# Tuning an antibody against a Bradyrhizobium DUF4242 protein

The target is a DUF4242 domain-containing protein from Bradyrhizobium, and the sequence used here may be just one domain of it.

Target sequence: MPKKNCLIVHAAGRQLDLLRGEASRIARANKVDWWIDRADVGTLFCFEDANAADAFARTCDNFGVRCQDG

The site combines helix, strand and loop surfaces, with charged side chains lying beside hydrophobic ones. The binder is an antibody Fv, with its VH and VL chains each numbered sequentially. Binder residues carry a VH or VL label, and unlabelled residues belong to the target.

Starting design: VH: EVQLVESGGGLVKPGGSLRLSCAASGYSVNDYITHWVRQAPGKGLEWIGYINAKIDSIHYNEKFKTRFTISVDKAKNSAYLQMNSLRAEDTAVYYCTRRDEDTGAFAYWGQGTLVTVSS VL: DIQMTQSPSSLSASVGDRVTITCRASEDILDFLAWYQQKPGKVPKLLIYDASNLYTGVPSRFSGTGSGTDYTLTISSLQPEDVATYFCQQYISRTLTFGQGTKLEIK

Computed backbone of the complex, before any changes:
């Protein structure tokens, strides 16, 4: 089953580090938890609510990083 | 000034119940997730779970989820840990704690409250 | 759940010694690793976050290194007030876990 409020992020190295920082900032602004989960390919970024996940998806788009619903 | 104060610990027999309180000051429990962590005497730290009062979301360590319940009273700016069917291995100091908003790590801890489960 | 394993379980060292404590995660935790100090009878105190960042007010003799599954806390010159139990903790997963602790004593 797809994981709710999670995005598979196709990034590595510095790009992944920057997205970690952005995920933390977004979760803090929305006052929700966030965490990393396992994915077969890429890295799964998960948020406690949909608003934070949607904001993170927009951040990925702004960074030119491929992400998709997990 | 951010402060957390636990209370409600004491001596209880196996099979009994206790409710612990975590009174927060210097911030609203609606704005920051409240976590519970315990430490058996001379042992390590064990994460129990959290409550996000803003969105009514609770997440438990699977080990505790059938016996322990976390709740919040926003009016009293407090969180609670209801512990049921207590066992000797539940003897521990129980802490409430909160993440630091900049680091994401546990920077704010209460003083702890001791729960002793003994015949 | 992500298991966190510390080494050693305990150690004794002399004032001025360089001390290292290791923490191994059962899977990659992407530097989401904190170190805590707990002095006898006291509550845990945050030392290091994100594997290598010193929390405010923590003495510079403390440092953290590592990546992936292997992380190290170093005290460059041991002081008497560093007698404590040290814990690592991952916060990459929604379910948080701590290492079992390392008890540090002065010879």
């Amino acid at each position: 089953m797809p994981k709710k409020n999670c995005l598979i992020v196709h990034a590595a190295g510095r790009q992944l580090d920057l997205l970690r920082g952005e995920a933390s900032r977004i979760a803090r602004a929305n006052k929700v938890d966030w965490w990393i989960d396992r994915a077969d390919v890429g890295t799964l970024f998960c948020f406690e609510d949909a608003n934070a996940a949607d904001a993170f998806a927009r951040t990925c788009d702004n960074f030119g990083v491929r992400c998709q619903d997990g | 000034e951010v402060q957390l104060v636990e209370s409600g610990g004491g001596l209880v027999k196996p099979g009994g119940s206790l409710r612990l309180s975590c009174a927060a000051s210097g911030y609203s429990v609606n704005d920051y997730i409240t976590h519970w962590v315990r430490q058996a005497p001379g042992k390590g730290l064990e994460w129990i779970g959290y409550i996000n009062a803003k969105i009514d979301s609770i997440h438990y360590n699977e080990k505790f989820k059938t016996r322990f319940t976390i709740s919040v009273d926003k009016a009293k700016n407090s969180a609670y840990l209801q512990m049921n069917s207590l066992r000797a291995e539940d003897t521990a100091v129980y802490y409430c704690t909160r993440r630091d908003e900049d680091t994401g790590a546990f920077a704010y801890w209460g003083q702890g409250t001791l729960v002793t489960v003994s015949s | 759940d992500i298991q966190m394993t510390q080494s050693p379980s305990s150690l004794s060292a002399s004032v001025g010694d360089r001390v290292t404590i290791t923490c191994r995660a059962s899977e990659d935790i992407l530097d989401f690793l904190a170190w805590y100090q707990q002095k006898p009878g006291k509550v845990p105190k945050l030392l290091i976050y994100d594997a290598s960042n010193l929390y405010t007010g923590v003495p510079s003799r403390f440092s953290g290194t590592g990546s992936g599954t292997d992380y190290t806390l170093t005290i460059s010159s041991l002081q008497p007030e560093d007698v404590a139990t040290y814990f690592c903790q991952q916060y990459i997963s929604r379910t948080l876990t701590f290492g079992q602790g390392t008890k540090l004593e002065i010879k």

Every structure and outcome here is a computed estimate, not a laboratory measurement. Each variant is built on and compared with the baseline, the best design up to that point.

## VH Ile33Arg, VH Lys54Gln and VL Ile92Tyr

What happens when these swaps alter both chains at once? The result is a large predicted loss. In the baseline, VH Ile33 rests against Asp33, VH Lys54 lies along Lys31, and VL Ile92 meets Ile36 through packing and a backbone-to-backbone hydrogen bond. The variant has no reliable docked position, so no single swap can be blamed.

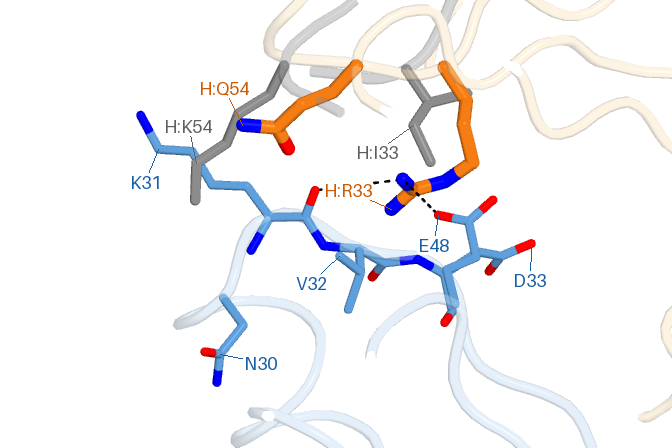
VH Ile33Arg and VH Lys54Gln near Lys31, Asp33 and Glu48, with old side chains gray, new ones orange and target residues blue. Here and below, any dashes link polar atoms that lie close in one sampled model; only those that persist from model to model count as bonds in the text.

## VH Ile55Leu, VL Asp31Asn and VL Arg94Tyr

How does this trio fare? It brings a large predicted loss. VH Leu55 keeps the contact with Glu48 and adds Val32, while VL Asn31 only grazes Arg20. VL Tyr94 still lies against Trp35 and reaches Pro2, but cannot make arginine's salt bridge to Glu48.

That missing charge pair is a plausible cause, though it is not isolated. Elsewhere, VL Ile92 picks up Trp34, but VH Ile33 leaves Asp33 and VH Glu101 loses its backbone hydrogen bond to Arg28.

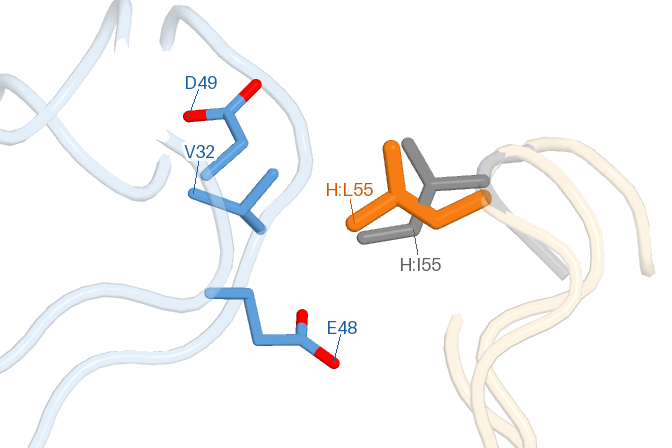
VH Ile55Leu beside Val32, Glu48 and Asp49.

## VH Ile33Val, VH Ile55Thr and VL Asp50Phe

What follows from two smaller side chains and a new aromatic ring? A large loss is predicted. The VH swaps trim the isoleucines that sit against Asp33 and Glu48, while VL Asp50, in CDR-L2, has no steady partner at this stage. The variant cannot be placed with confidence, leaving the individual effects unknown.

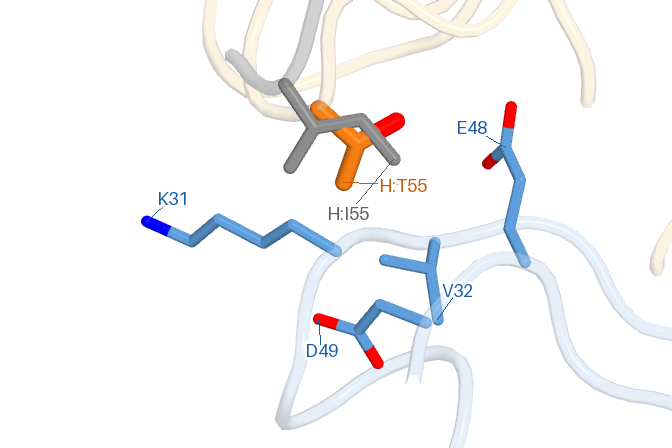
VH Ile55Thr near Val32 and Glu48, with the variant laid onto the earlier design's pose.

## VH Ile33Met, VH Glu101Pro and VH Asp102Tyr

What if CDR-H1 and CDR-H3 change together? The predicted loss is again large, with no dependable pose. Besides replacing the isoleucine against Asp33, the variant removes both acids facing Arg28: VH Glu101, which packs there and hydrogen-bonds through its backbone, and VH Asp102, which forms a salt bridge. Either region could be responsible.

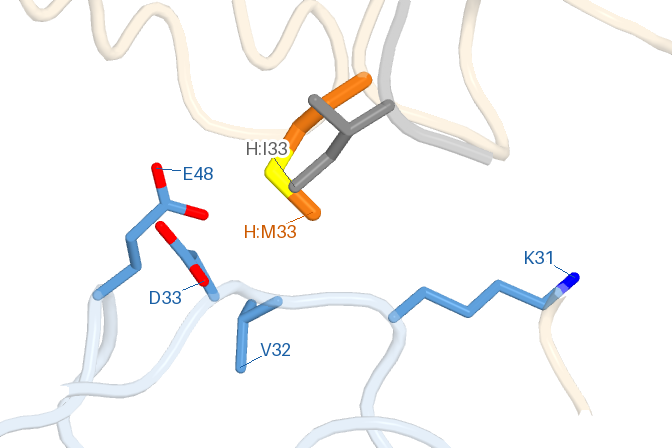
VH Ile33Met among Lys31, Val32, Asp33 and Glu48.

## VH Ile33Pro

What does proline do here on its own? It causes a large predicted loss. The isoleucine's packing against Asp33 gives way to an uncertain pose. Proline is shorter and constrains the backbone, so it may disturb both the contact and the loop. Every replacement of VH Ile33 so far accompanies a large loss, but only this one is isolated.

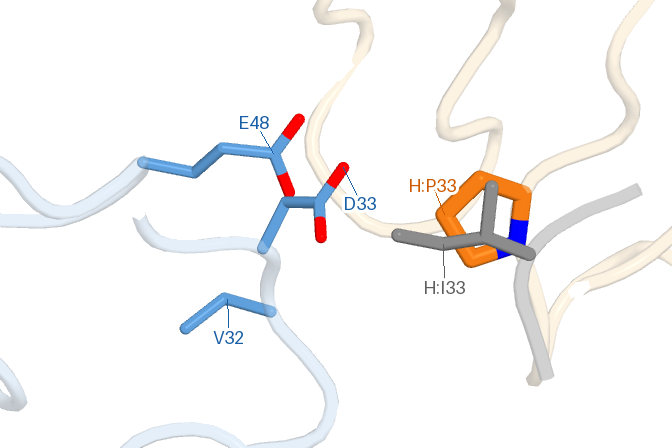
VH Ile33Pro next to Val32, Asp33 and Glu48.

## VL Ser93Lys

Does a positive charge in CDR-L3 matter? Predicted binding is essentially unchanged. The serine only brushes Trp35 and Ile36, whereas lysine reaches Asp37 and forms a salt bridge. Meanwhile VH Arg99 loses its bridge to Asp33, so the two effects may cancel. The baseline stays.

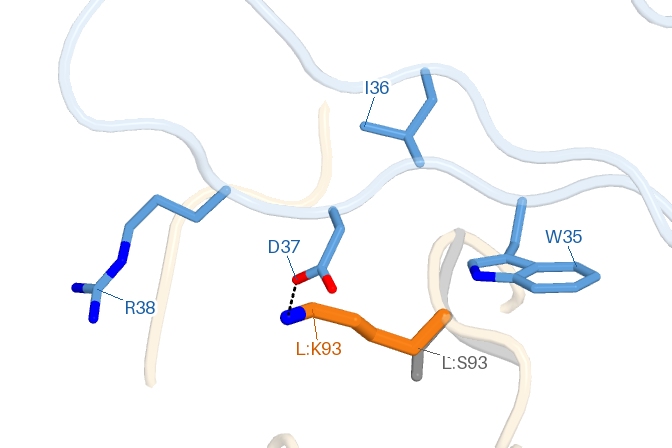
VL Ser93Lys alongside Trp35, Ile36, Asp37 and Arg38.

## VL Leu30Met

What comes of an unbranched side chain at this CDR-L1 position? It gives a predicted gain and joins the baseline. VL Leu30 offers a backbone hydrogen bond to Arg20. Methionine keeps that bond and also settles against Leu16, Arg20 and Ile36. Its flexible, nonpolar chain probably suits this patch, where helix meets strand.

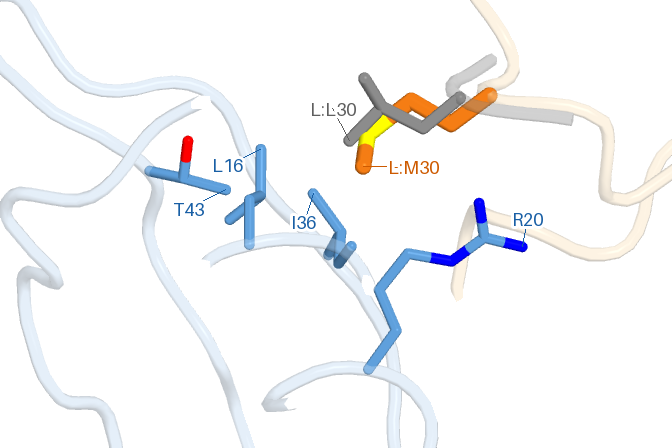
VL Leu30Met with Leu16, Arg20, Ile36 and Thr43.

## VH Glu101Asp

How does shortening this CDR-H3 acid play out? The swap yields a predicted gain and is carried forward. In the current baseline, VH Glu101 only packs against Arg28. Aspartate keeps that packing and restores the backbone hydrogen bond, although VH Asp102 gives up its salt bridge to Arg28. The shorter side chain may let the loop sit more comfortably while keeping a negative charge near the arginine.

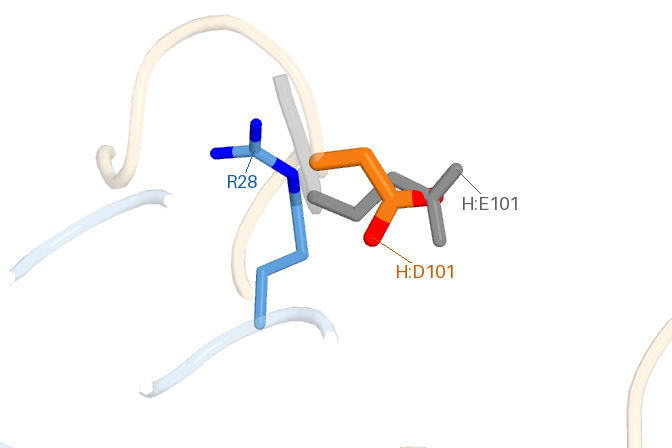
VH Glu101Asp facing Arg28.

## VL Tyr91Arg

What is the effect of trading this ring for a charge? There is no clear predicted change. The tyrosine has no steady target contact, and arginine merely skims Trp34. VH Arg99 loses its salt bridge to Asp33 without evident cost, hinting that this bridge is dispensable. The swap is not kept.

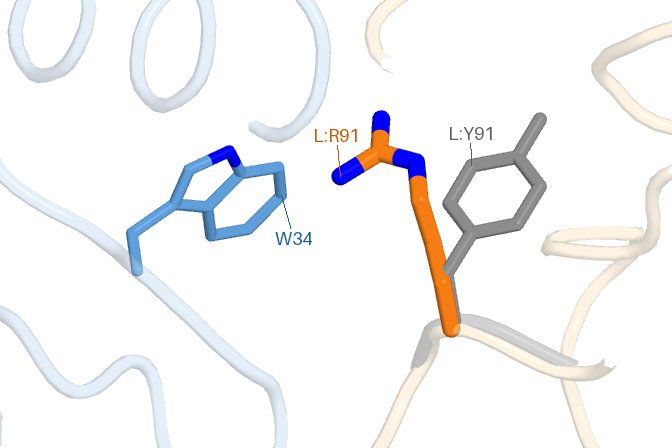
VL Tyr91Arg near Trp34.

## VH Lys54Glu

What does reversing a charge in CDR-H2 do? It produces a large predicted loss. In this baseline, the lysine packs along Lys31 and hydrogen-bonds to the backbone of Asn30. With glutamate, no trustworthy pose emerges. An acid might seem a natural partner for Lys31, but it cannot donate that hydrogen bond and may be repelled by the acidic surface around Asp33 and Glu48.

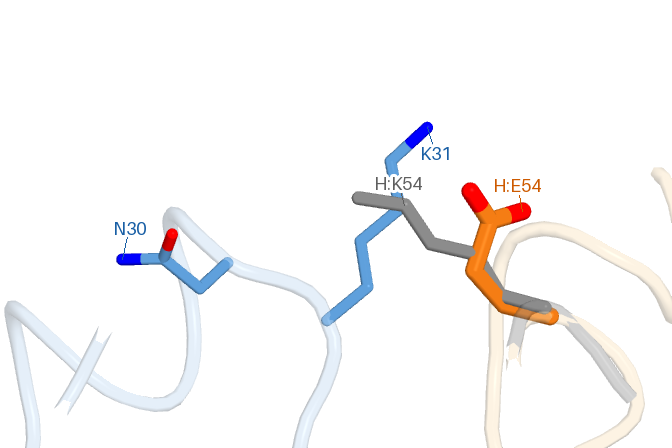
VH Lys54Glu beside Asn30 and Lys31.

## VH Asp56Asn

And neutralizing an acid in the same loop? The prediction hardly moves, and the baseline stands. Neither aspartate nor asparagine makes steady contact with the target, which probably explains the indifference.

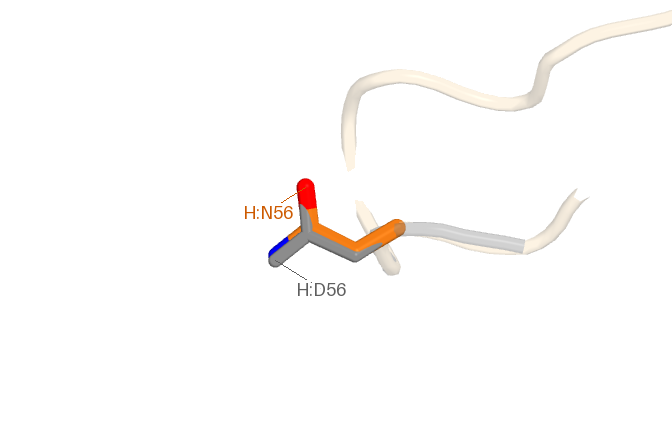
VH Asp56Asn, with no target residue close enough to be drawn.

## VH Tyr32His, VH Lys54Tyr and VL Phe32Leu

Where does this reshuffling of aromatic residues lead? It brings neither a predicted gain nor a loss, and is set aside. VH position 32 has no steady contact either way. VH Tyr54 still packs against Lys31 but drops the bond to Asn30, so lysine appears not to be essential there.

VL Leu32 only grazes Arg20, Trp34 and Ile36, which phenylalanine presses against. Around Arg20, VL Met30 trades its backbone hydrogen bond for packing, and a salt bridge that VL Asp50 makes in this baseline disappears.

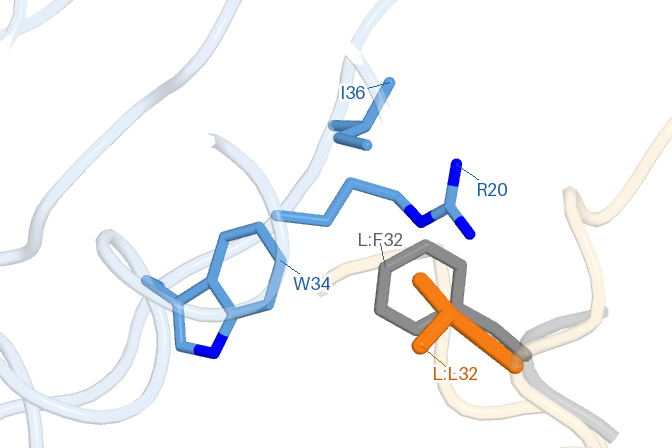
VL Phe32Leu with Arg20, Trp34 and Ile36.

## VL Phe32Leu, VL Tyr91Gly and VL Ile92Leu

How do these swaps, all in VL, compare? Predicted binding stays level, so none is adopted. VL Leu32 holds Arg20 and Trp34 but leaves Ile36, and VL Gly91, like tyrosine, has no steady partner. VL Leu92 preserves both the packing and the backbone pairing with Ile36, as a similar aliphatic residue might.

VH Ile33 adds contact with Val32, while the salt bridges from VH Arg99 to Asp33 and from VL Asp50 to Arg20 vanish.

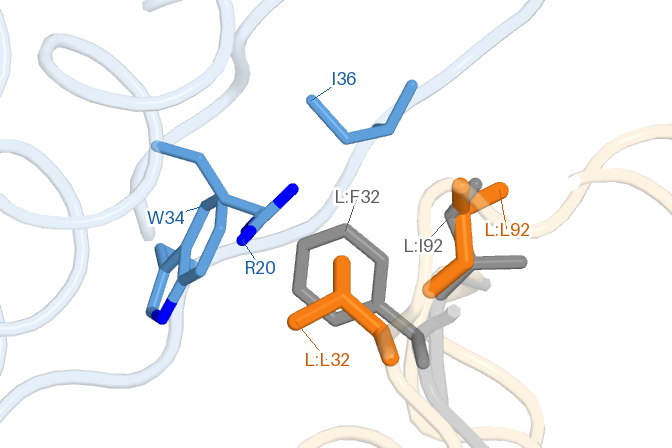
VL Phe32Leu and VL Ile92Leu near Arg20, Trp34 and Ile36.

## VH Arg99Lys, VL Phe32Leu and VL Tyr91Lys

What happens when two lysines accompany the leucine? The result is a predicted gain, and all three swaps enter the baseline. VH Lys99 only brushes Asp33, where arginine forms a salt bridge. VL Leu32 loosens phenylalanine's hold on Arg20, Trp34 and Ile36, and VL Lys91 finds no steady partner. VL Met30 gains packing against Arg20, while VL Asp50 loses its bridge there.

These contacts do not explain the gain. VL Phe32Leu also appears in two neutral variants, and no swap can be credited alone.

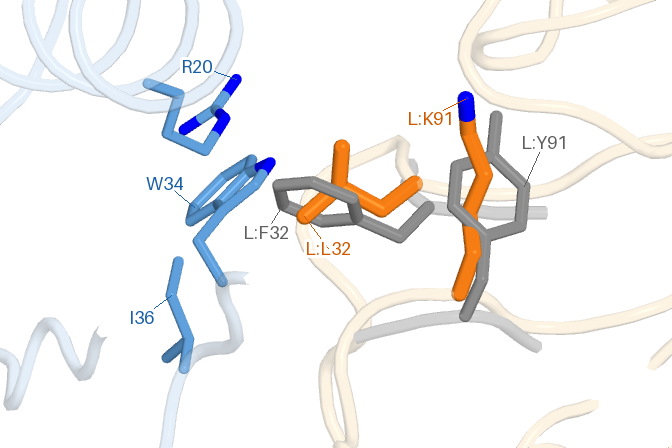
VL Phe32Leu and VL Tyr91Lys with Arg20, Trp34 and Ile36.

## VL Met30Leu

What does returning to leucine do now? It makes little predicted difference, and methionine stays. Leucine keeps the backbone hydrogen bond to Arg20 and now packs against Leu16, Arg20 and Ile36, missing only methionine's contact with Thr43. Methionine's earlier advantage therefore seems to depend on its surroundings: in this baseline, either residue covers the patch.

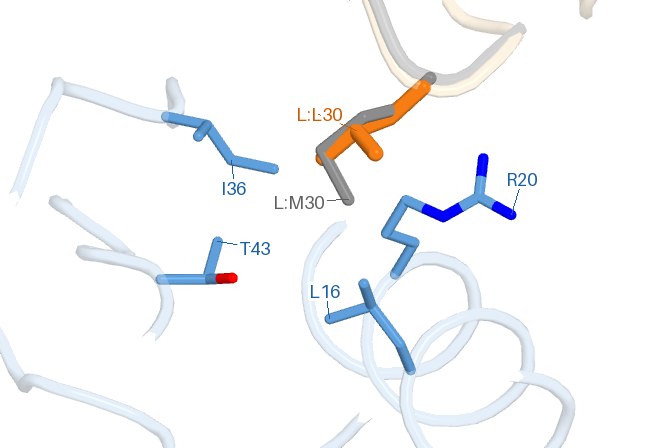
VL Met30Leu among Leu16, Arg20, Ile36 and Thr43.

## VH Ile55Val

Does removing one carbon here register? The predicted outcome is about even, and isoleucine is retained. Valine rests against Val32 instead of Glu48, and VH Lys54 loses its hydrogen bond to the Asn30 backbone. A compact hydrophobic residue apparently fits in either arrangement.

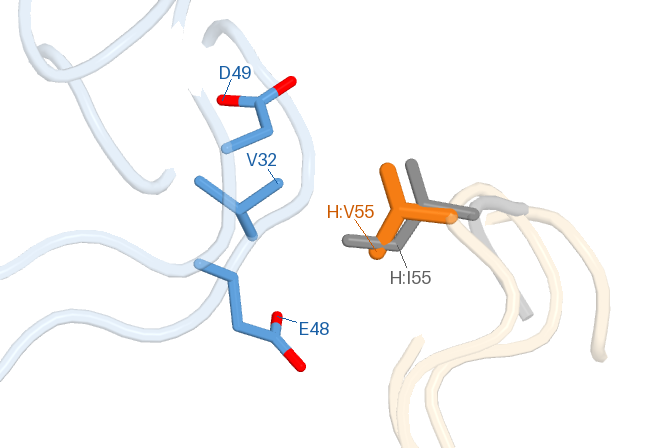
VH Ile55Val beside Val32, Glu48 and Asp49.

## VH Ile55Phe

What about a ring at the same position? This swap gives a predicted loss and is not kept. Phenylalanine leaves Glu48 for Val32 and Asp49, VH Lys54 loses its bond to Asn30, and VH Ser57 stops packing against Glu48. Since valine sheds the Asn30 bond without penalty, the likelier cause is that the bulky ring disturbs the loop's fit around Glu48.

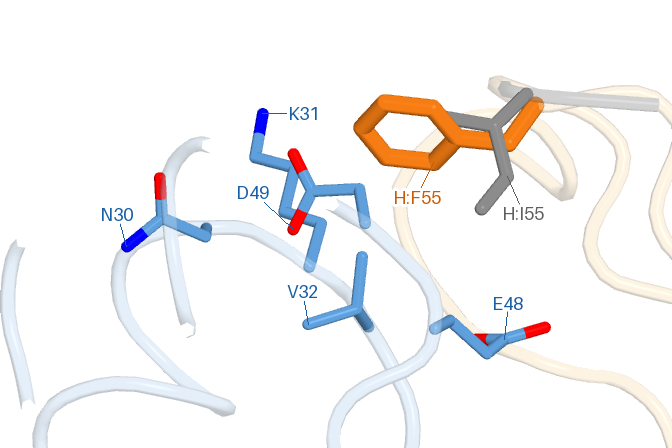
VH Ile55Phe near Lys31, Val32, Glu48 and Asp49.

## What this target wants from a binder

The best design carries VH Arg99Lys, VH Glu101Asp, VL Leu30Met, VL Phe32Leu and VL Tyr91Lys. It shows a large predicted gain over the start, with a confidently modelled interface.

Final design: VH: EVQLVESGGGLVKPGGSLRLSCAASGYSVNDYITHWVRQAPGKGLEWIGYINAKIDSIHYNEKFKTRFTISVDKAKNSAYLQMNSLRAEDTAVYYCTRKDDDTGAFAYWGQGTLVTVSS VL: DIQMTQSPSSLSASVGDRVTITCRASEDIMDLLAWYQQKPGKVPKLLIYDASNLYTGVPSRFSGTGSGTDYTLTISSLQPEDVATYFCQQKISRTLTFGQGTKLEIK

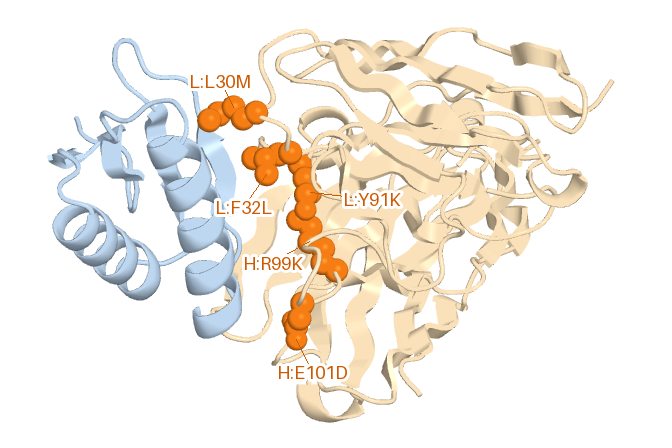
The whole final complex, with the target pale blue, the binder pale orange and side chains that differ from the start as orange spheres.

The predictions favor keeping polar partners around Glu48: hydrogen bonds from VH Tyr50, VH Asn52 and VH Ser57, and a salt bridge from VL Arg94, which also packs against Trp35. VH Tyr50 additionally bonds to Asp33, and VH Asn52 to the Lys31 backbone. At the edges, VH Asp31 pairs with Lys31 and VL Glu27 with Arg38. These roles are read from the modelled structure, since none of these residues is swapped alone.

For packing, the predictions favor isoleucine at VH 33 against Val32 and Asp33, and isoleucine or valine at VH 55. Methionine, or leucine in the final setting, suits VL 30 against Leu16, Arg20 and Ile36, and an aliphatic residue at VL 92 fits the backbone pairing with Ile36. Aspartate is preferred to glutamate at VH 101, facing Arg28. At VH 54, lysine suits the surface of Lys31, with tyrosine tolerated in one combination.

They disfavor proline at VH 33, and probably other replacements there, along with glutamate at VH 54 and phenylalanine at VH 55. Salt bridges alone are a poor guide: adding one to Asp37 brings no net predicted gain, while some to Asp33, Arg20 and Arg28 disappear in variants predicted to bind better.